User: The target is a transcriptional regulator from Salipiger abyssi.

Target sequence: MQTLHPDESFGHIVRNLNRLLQRELALRLARHGVSIGQWYVLRVLWLQDGLAQAEIAQRAGIAAPSVAVTLRSLAAERMIVREGHPTDQRKNVVYLTKKARQLEAPCLAAAAEVNAAALSGVAGPEIEQLLVTLGVAQRNLTGGDRADAAEGPQELRPPLTGRP

Starting minibinder: RMRPRDLSPEDKEKLMALARSVRRRGGGPENEEDRRARARAKSVLARYSPQLGGYSADTSVAVLAGASRFAPDAETALYLFFSFMSN

Predicted starting complex, target first:
């Protein structure tokens, strides 16, 4: 039985890189009072608020109980408010507060900074090819049909590699 | 997905000027030329908002600045920016 060298294993490198990217992002987000879990929900809401919890969970790619916990923490920090749905009062929809809206630019800039730091010294065409190759790997593991999906759903879900 | 080569040469240069400004300053204050570069880049990014996921021009400027901090040159900063913002 052959033992793979850890530094040469695709799966090991990706797992460790994701851990490092998440750590770096969490440190920068903490400067703005945002946890990594809150970040994934806020990324959905910054693009479109007025969503029910189930819609947020679907777009974020996060289990509904985890979204519920995160929404409670966001509400406690006055980053969201819940209002009755205009056409179905049994549903509540989530809106961002001004505080949360003002966090979008600095948090997204922090995420872009992490990616740039991780890819420091890599030229643009190599970055483009890297993303193409990683995209192939993702499609292979999702059954192929997802390749035609709009990029919006993928943008709203944190990638395995920590891609913002 | 939008890429740097999809921009007109004029629009690309305005974005690269912001990236060069950020890289040169290294976190220092903006002078008047830097503020003009940011304003010109903001105007470009406002026009491309639908292709950039619908983010506001202010958000897009902030993201390009973040991408520029550690990029080895302005063109690479644009690749990082569009890969981050892509729609």
């Amino acid at each position: 039985m052959q033992t793979l060298h850890p530094d040469e294993s695709f799966g090991h490198i990706v797992r460790n890189l994701n851990r490092l990217l998440q750590r770096e992002l969490a440190l920068r987000l903490a400067r703005h009072g945002v946890s990594i879990g809150q970040w994934y929900v806020l990324r959905v809401l910054w693009l479109q608020d007025g969503l029910a919890q189930a819609e947020i969970a679907q777009r974020a790619g996060i289990a509904a109980p985890s979204v519920a916990v995160t929404l409670r923490s966001l509400a406690a920090e006055r980053m969201i408010v819940r209002e009755g749905h205009p056409t179905d009062q049994r549903k509540n929809v989530v809106y961002l507060t001004k505080k949360a809206r003002q966090l979008e630019a600095p948090c997204l800039a922090a995420a872009a900074e992490v990616n740039a730091a991780a890819l420091s010294g890599v030229a643009g065409p190599e970055i483009e090819q890297l993303l193409v190759t990683l995209g192939v790997a993702q499609r292979n593991l999702t059954g192929g049909d997802r390749a035609d999906a709009a990029e919006g759903p993928q943008e709203l879900r944190p990638p395995l590699t920590g891609r913002p | 997905r939008m890429r740097p080569r999809d921009l007109s040469p004029e629009d690309k240069e305005k974005l690269m000027a912001l990236a060069r400004s950020v890289r040169r300053r290294g976190g220092g204050p903006e002078n008047e030329e830097d503020r003009r570069a940011r304003a010109r880049a903001k105007s470009v990014l406002a026009r491309y908002s639908p292709q950039l996921g619908g983010y506001s021009a202010d958000t897009s400027v902030a993201v390009l600045a973040g991408a520029s901090r550690f990029a080895p040159d302005a063109e690479t900063a644009l690749y990082l920016f569009f890969s981050f913002m892509s729609n």

All structures and binding outcomes here are computed predictions, not measurements.

What does Arg1→Gly + Gly66→Phe do to the binder?

Model: This variant is expected to be a much weaker binder, with no reliable placement on the target. Arg1 only grazes target Leu131, while Gly66, in binder helix 3, faces target Ala109, Ala112, Glu113 and Ala116. A phenyl ring may not fit between the helices.

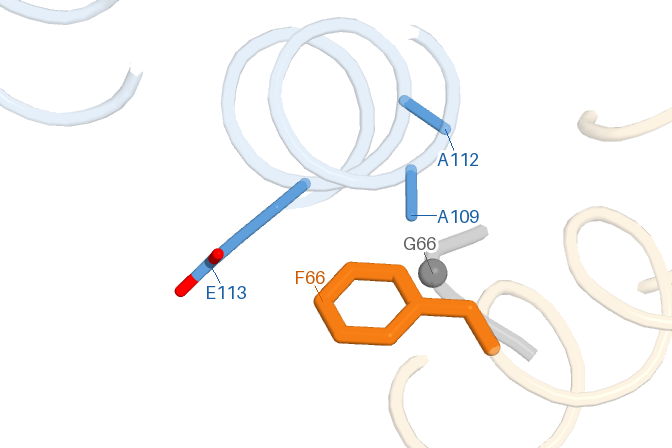
Gly66→Phe beside target Ala109, Ala112 and Glu113, with old side chains gray, new ones orange and target residues blue. These views use one predicted model apiece and draw its polar contacts as dashes; a bond that most other predictions lack is treated as absent in the text.

User: And Arg1→Lys + Phe84→Tyr?

Model: The prediction is a weaker binder. Lys1 drifts from target Leu131. In binder helix 4, Phe84 rests against target Leu108, Ala111 and Ala112, but tyrosine loses Ala112. Its hydroxyl may suit this nonpolar patch poorly.

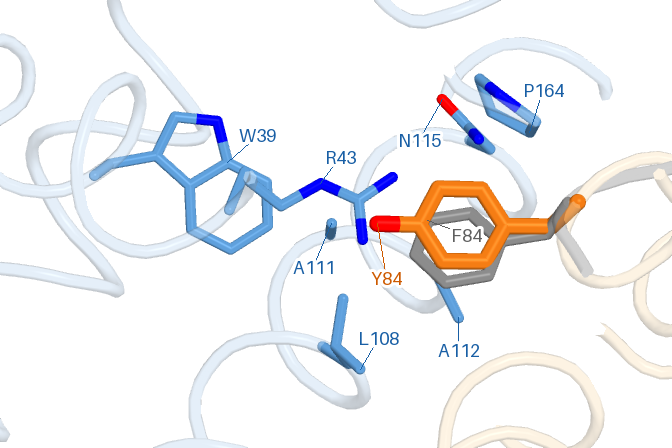
Phe84→Tyr near target Leu108, Ala111 and Ala112.

User: What about Ala62→Asn + Gly66→Asp?

Model: A much weaker binder is expected, and its position is uncertain. Ala62 normally meets target Ala105. Both mutations bring larger, polar groups to an alanine-rich surface, and Asp66 might also repel target Glu113.

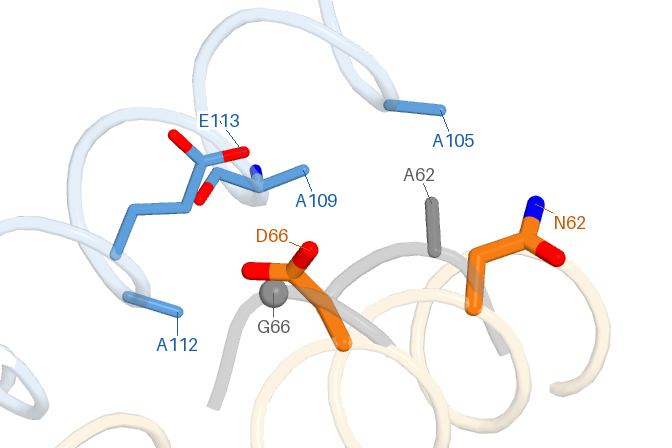
Ala62→Asn + Gly66→Asp facing target Ala105, Ala109, Ala112 and Glu113.

User: How does Ala67→Val + Phe70→His fare?

Model: It is expected to be a stronger binder and becomes the parent sequence. Val67 presses against target Ala112 and Ala116, which alanine only brushed, plausibly filling a gap in helix 3's contact face. His70 keeps phenylalanine's contacts with target Glu113 and Ala116 but loses Ala117, and binder Thr59 gains target Leu108. Either mutation could be responsible.

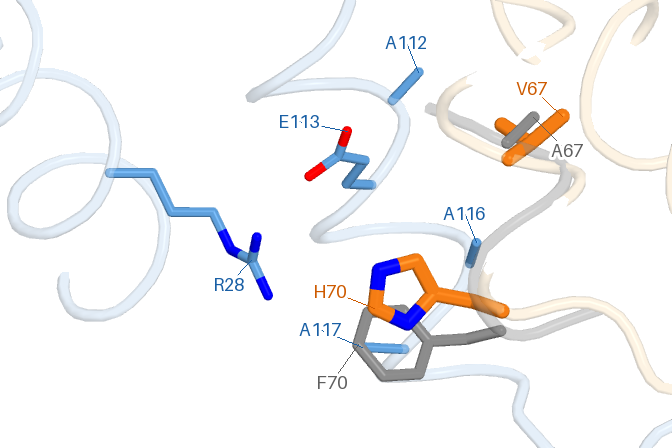
Ala67→Val + Phe70→His beside target Ala112, Glu113, Ala116 and Ala117.

User: Arg1→Leu + Arg69→Tyr?

Model: This pair gives a weaker binder in the predictions. Neither new residue holds on to the target, so Arg1's light touch on target Leu131 and Arg69's salt bridge to target Glu113 both disappear. Which loss matters is unclear.

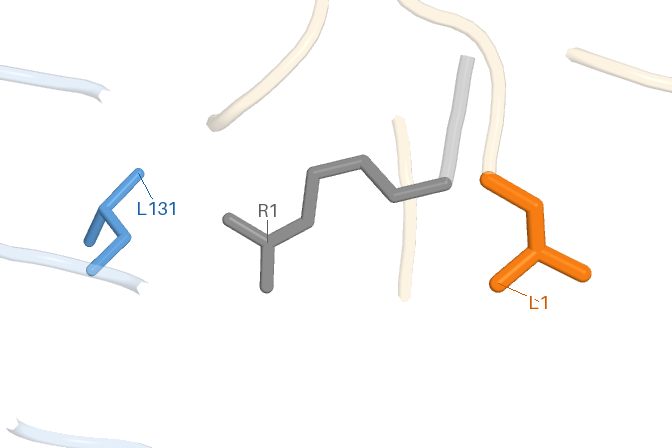
Arg1→Leu near target Leu131.

User: What happens with Val63→Ile + Ser83→Glu?

Model: Predicted binding is about the same, so the parent sequence stays. Ile63 meets target Leu108 as valine does, and Glu83 reaches target Leu131 better than serine. Binder Arg3 and Arg5 lose their salt bridges to target Glu128, so gains and losses may cancel.

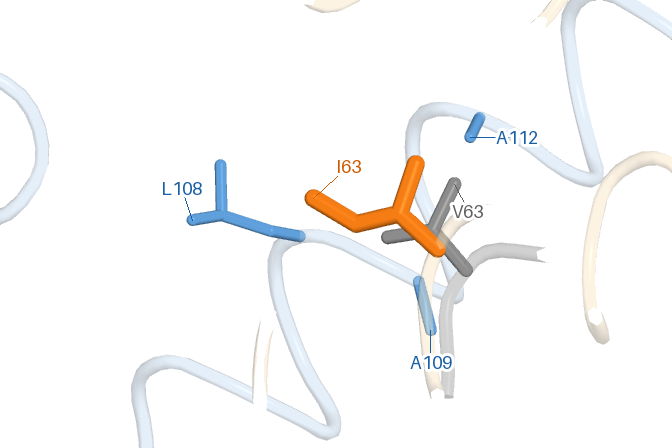
Val63→Ile near target Leu108, Ala109 and Ala112.

User: And Gly53→Leu + Tyr79→Asn?

Model: The variant is expected to be neither stronger nor weaker. Loop residue 53 loses its faint contact with target Leu47, and Asn79 gives up tyrosine's contacts with target Gly124, Pro125 and Glu128. The salt bridges to Glu128 also go, while binder His70 gains a hydrogen bond to target Glu113. The ring at 79 appears dispensable.

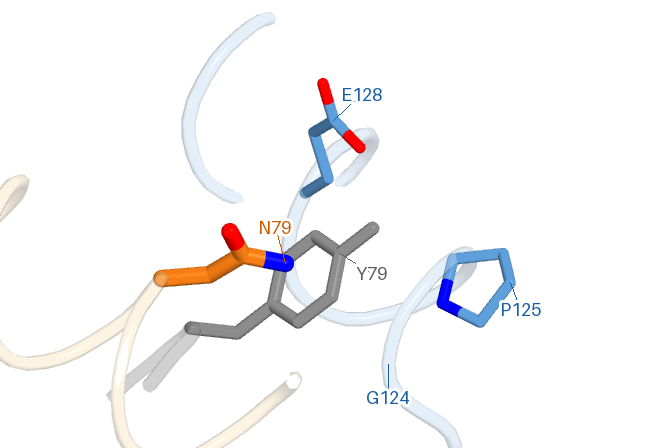
Tyr79→Asn beside target Gly124, Pro125 and Glu128.

User: What about Arg3→Met + Tyr55→Asn + Phe84→Leu?

Model: Expect a much weaker binder, with no dependable binding geometry. In the parent sequence, Arg3 pairs with target Glu128, Tyr55 lies against target Leu47, Glu104 and Leu108, and Phe84 covers the patch around target Ala111. A charge and both rings go together, so none can be singled out.

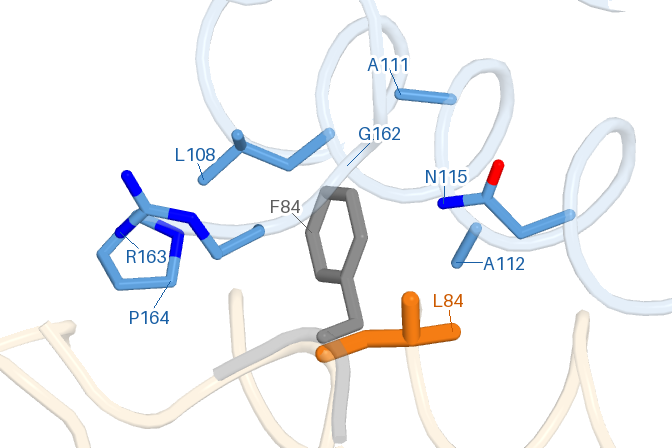
Phe84→Leu near target Leu108, Ala111 and Ala112.

User: Val63→Asn + Gly66→Met?

Model: This is expected to be a much weaker binder that cannot be placed with confidence. Asparagine replaces a hydrophobic partner of target Leu108 with a polar one, and methionine may crowd the space where Gly66 skims target Glu113.

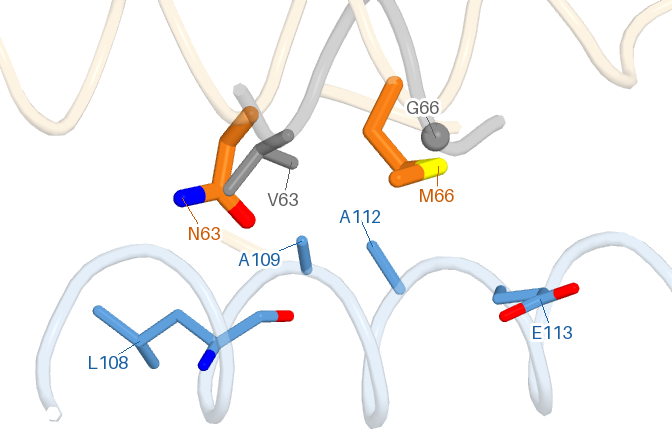
Val63→Asn + Gly66→Met facing target Leu108, Ala109, Ala112 and Glu113.

User: How about Arg69→Asn + Tyr79→Phe?

Model: Little change in binding is predicted. Phe79 keeps target Glu128 and trades Gly124 and Pro125 for Ile127. Asn69 loses the salt bridge to target Glu113, and binder Arg3 and Arg5 lose theirs to Glu128, suggesting that these charge pairs are not essential.

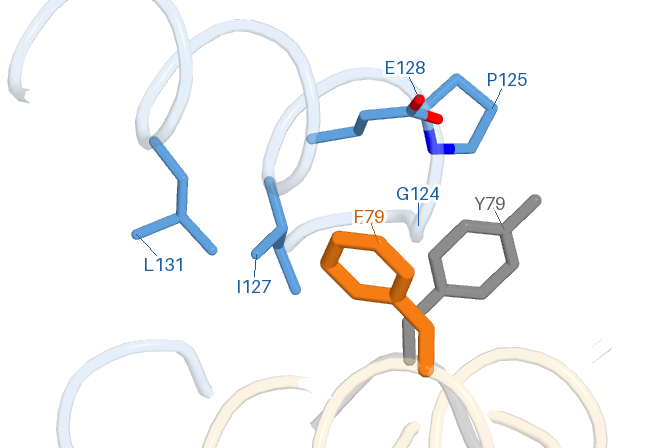
Tyr79→Phe among target Gly124, Pro125, Ile127 and Glu128.

User: And Tyr79→Gln + Phe84→Val + Asn87→Arg?

Model: The result is expected to be a much weaker binder, without a trustworthy modelled complex. Asn87 has no lasting target contact, and position 79 has tolerated an amide. That points tentatively to Val84, which may be too short to cover target Leu108, Ala111 and Ala112.

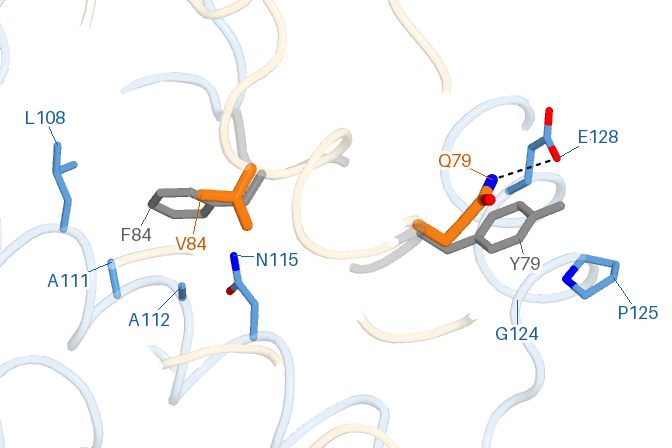
Tyr79→Gln + Phe84→Val near target Leu108, Ala111, Ala112, Gly124 and Glu128.

User: What does Arg5→Val + Thr59→Met + Phe84→Asn do?

Model: It makes a much weaker predicted binder, with its placement unresolved. Val5 cannot form arginine's salt bridge to target Glu128. Methionine adds bulk where Thr59 hydrogen-bonds to target Glu104 and touches Ala105 and Leu108. Asn84 puts a polar group on a hydrophobic patch. Any of these could contribute.

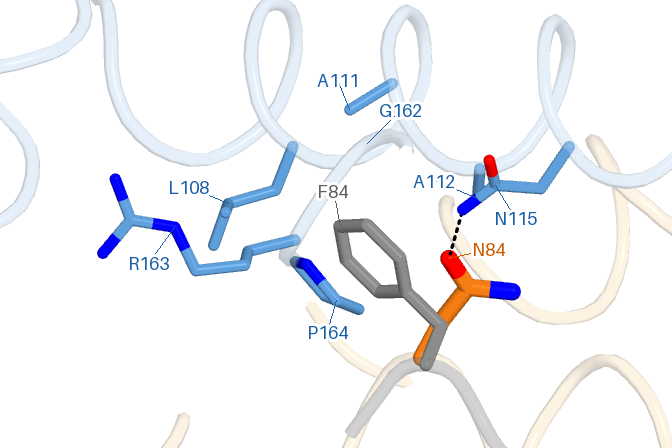
Phe84→Asn near target Leu108, Ala111 and Ala112.

User: Val63→Leu + Arg69→Glu?

Model: A much weaker binder is predicted, and no convincing arrangement emerges. Glu69 turns a salt bridge with target Glu113 into likely repulsion. Leucine, lacking the β-branch of valine and isoleucine, may also fit poorly against target Leu108.

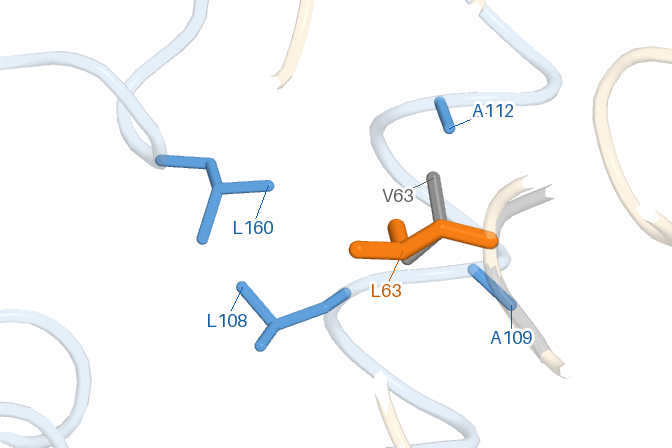
Val63→Leu near target Leu108, Ala109 and Ala112.

User: What about Tyr48→Leu + Pro72→Lys?

Model: The variant is expected to be a stronger binder, and both mutations enter the parent sequence. Position 48, in helix 2, stays off the target either way. Unlike proline, Lys72 reaches from its loop to lie along target Gly121, Val122 and Ala123, and binder Thr76 gains a hydrogen bond to the backbone of target Gly124. Engaging this target loop is the likelier explanation, though Leu48 could act indirectly.

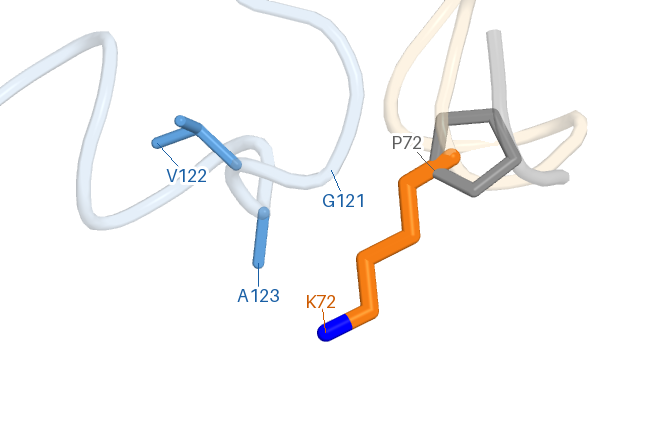
Pro72→Lys beside target Gly121, Val122 and Ala123.

User: And Thr59→Gly + Gly66→Ala + Thr76→Ser?

Model: A stronger binder is expected, and this becomes the parent sequence. Ala66 meets target Ala109, suggesting room for a methyl group where larger residues fared badly. Gly59 gives up most of threonine's contact with target Glu104, Ala105 and Leu108, but binder Ser56 now hydrogen-bonds to Glu104 and binder Val63 reaches target Ala112. Ser76 keeps the hydrogen bond to target Gly124 with less side-chain contact, and binder Arg5 loses its salt bridge. The helices may settle closer together, but the credit cannot be divided.

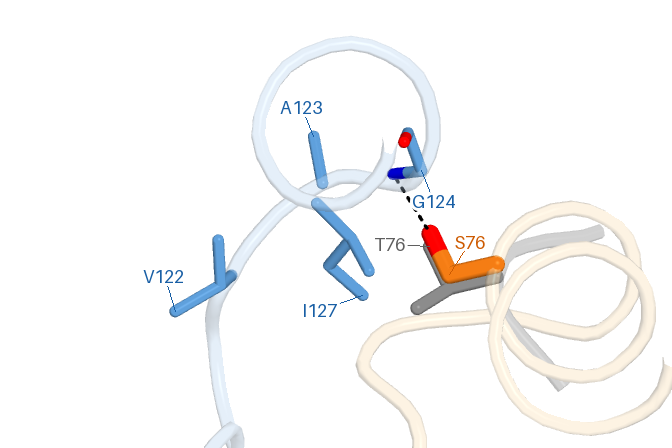
Thr76→Ser near target Val122, Ala123, Gly124 and Ile127.

User: How does Leu18→Tyr + Glu30→Met + Ser60→Ile fare?

Model: It is expected to be an equally strong binder, and the parent sequence is kept. None of these positions makes lasting contact with the target before or after, which fits the result.

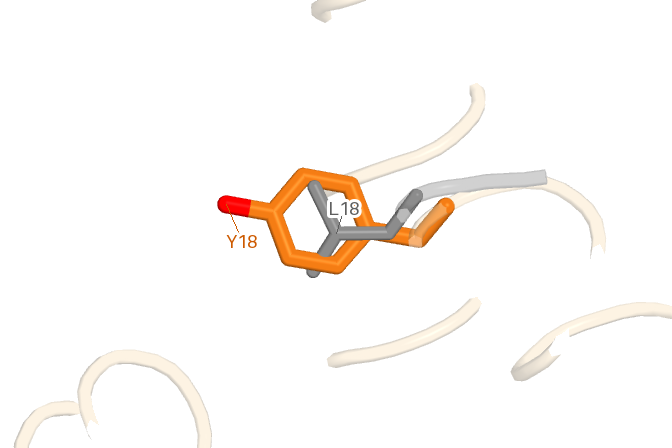
Leu18→Tyr, with no target residue close enough to show.

User: Which design is best overall, and what does this target want?

Model: The best carries Tyr48→Leu + Thr59→Gly + Gly66→Ala + Ala67→Val + Phe70→His + Pro72→Lys + Thr76→Ser. It is expected to be a much stronger binder than the start, with a confidently modelled interface.

Final sequence: RMRPRDLSPEDKEKLMALARSVRRRGGGPENEEDRRARARAKSVLARLSPQLGGYSADGSVAVLAAVSRHAKDAESALYLFFSFMSN

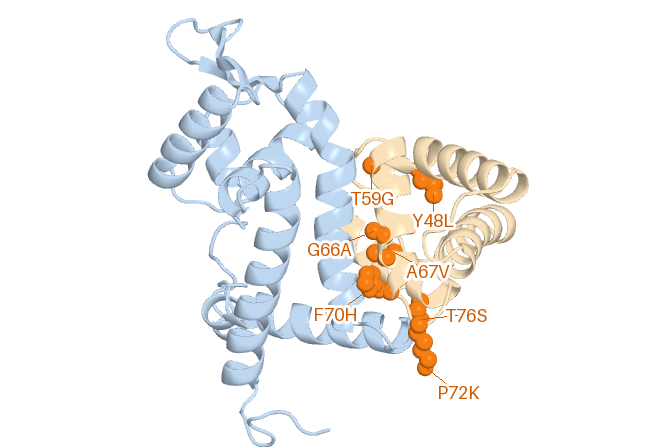
The final complex, with the target pale blue, the binder pale orange and side chains that differ from the start as orange spheres.

The predictions favor a close, mostly nonpolar fit along the target's alanine-rich helix. Binder helix 3 needs compact side chains: alanine at 62 and 66, valine or isoleucine at 63, and valine at 67, with glycine accepted at 59. Larger hydrophobic residues complete the face: Phe84 over target Leu108, Ala111 and Ala112, Leu80 against Ala116, Leu119 and Ile127, and Tyr55 against Leu47 and Leu108.

Around that core, the favored design has hydrogen bonds from binder Ser56, His70 and Ser76 to target Glu104, Glu113 and Gly124, respectively, and Lys72 along the target loop. Position 79 is tolerant, and the salt bridges appear optional.

Although mutations were never tested singly, the predictions argue against bulk or charge at 66, asparagine at 62 or 63, replacing Phe84, and acidic residues facing target Glu113.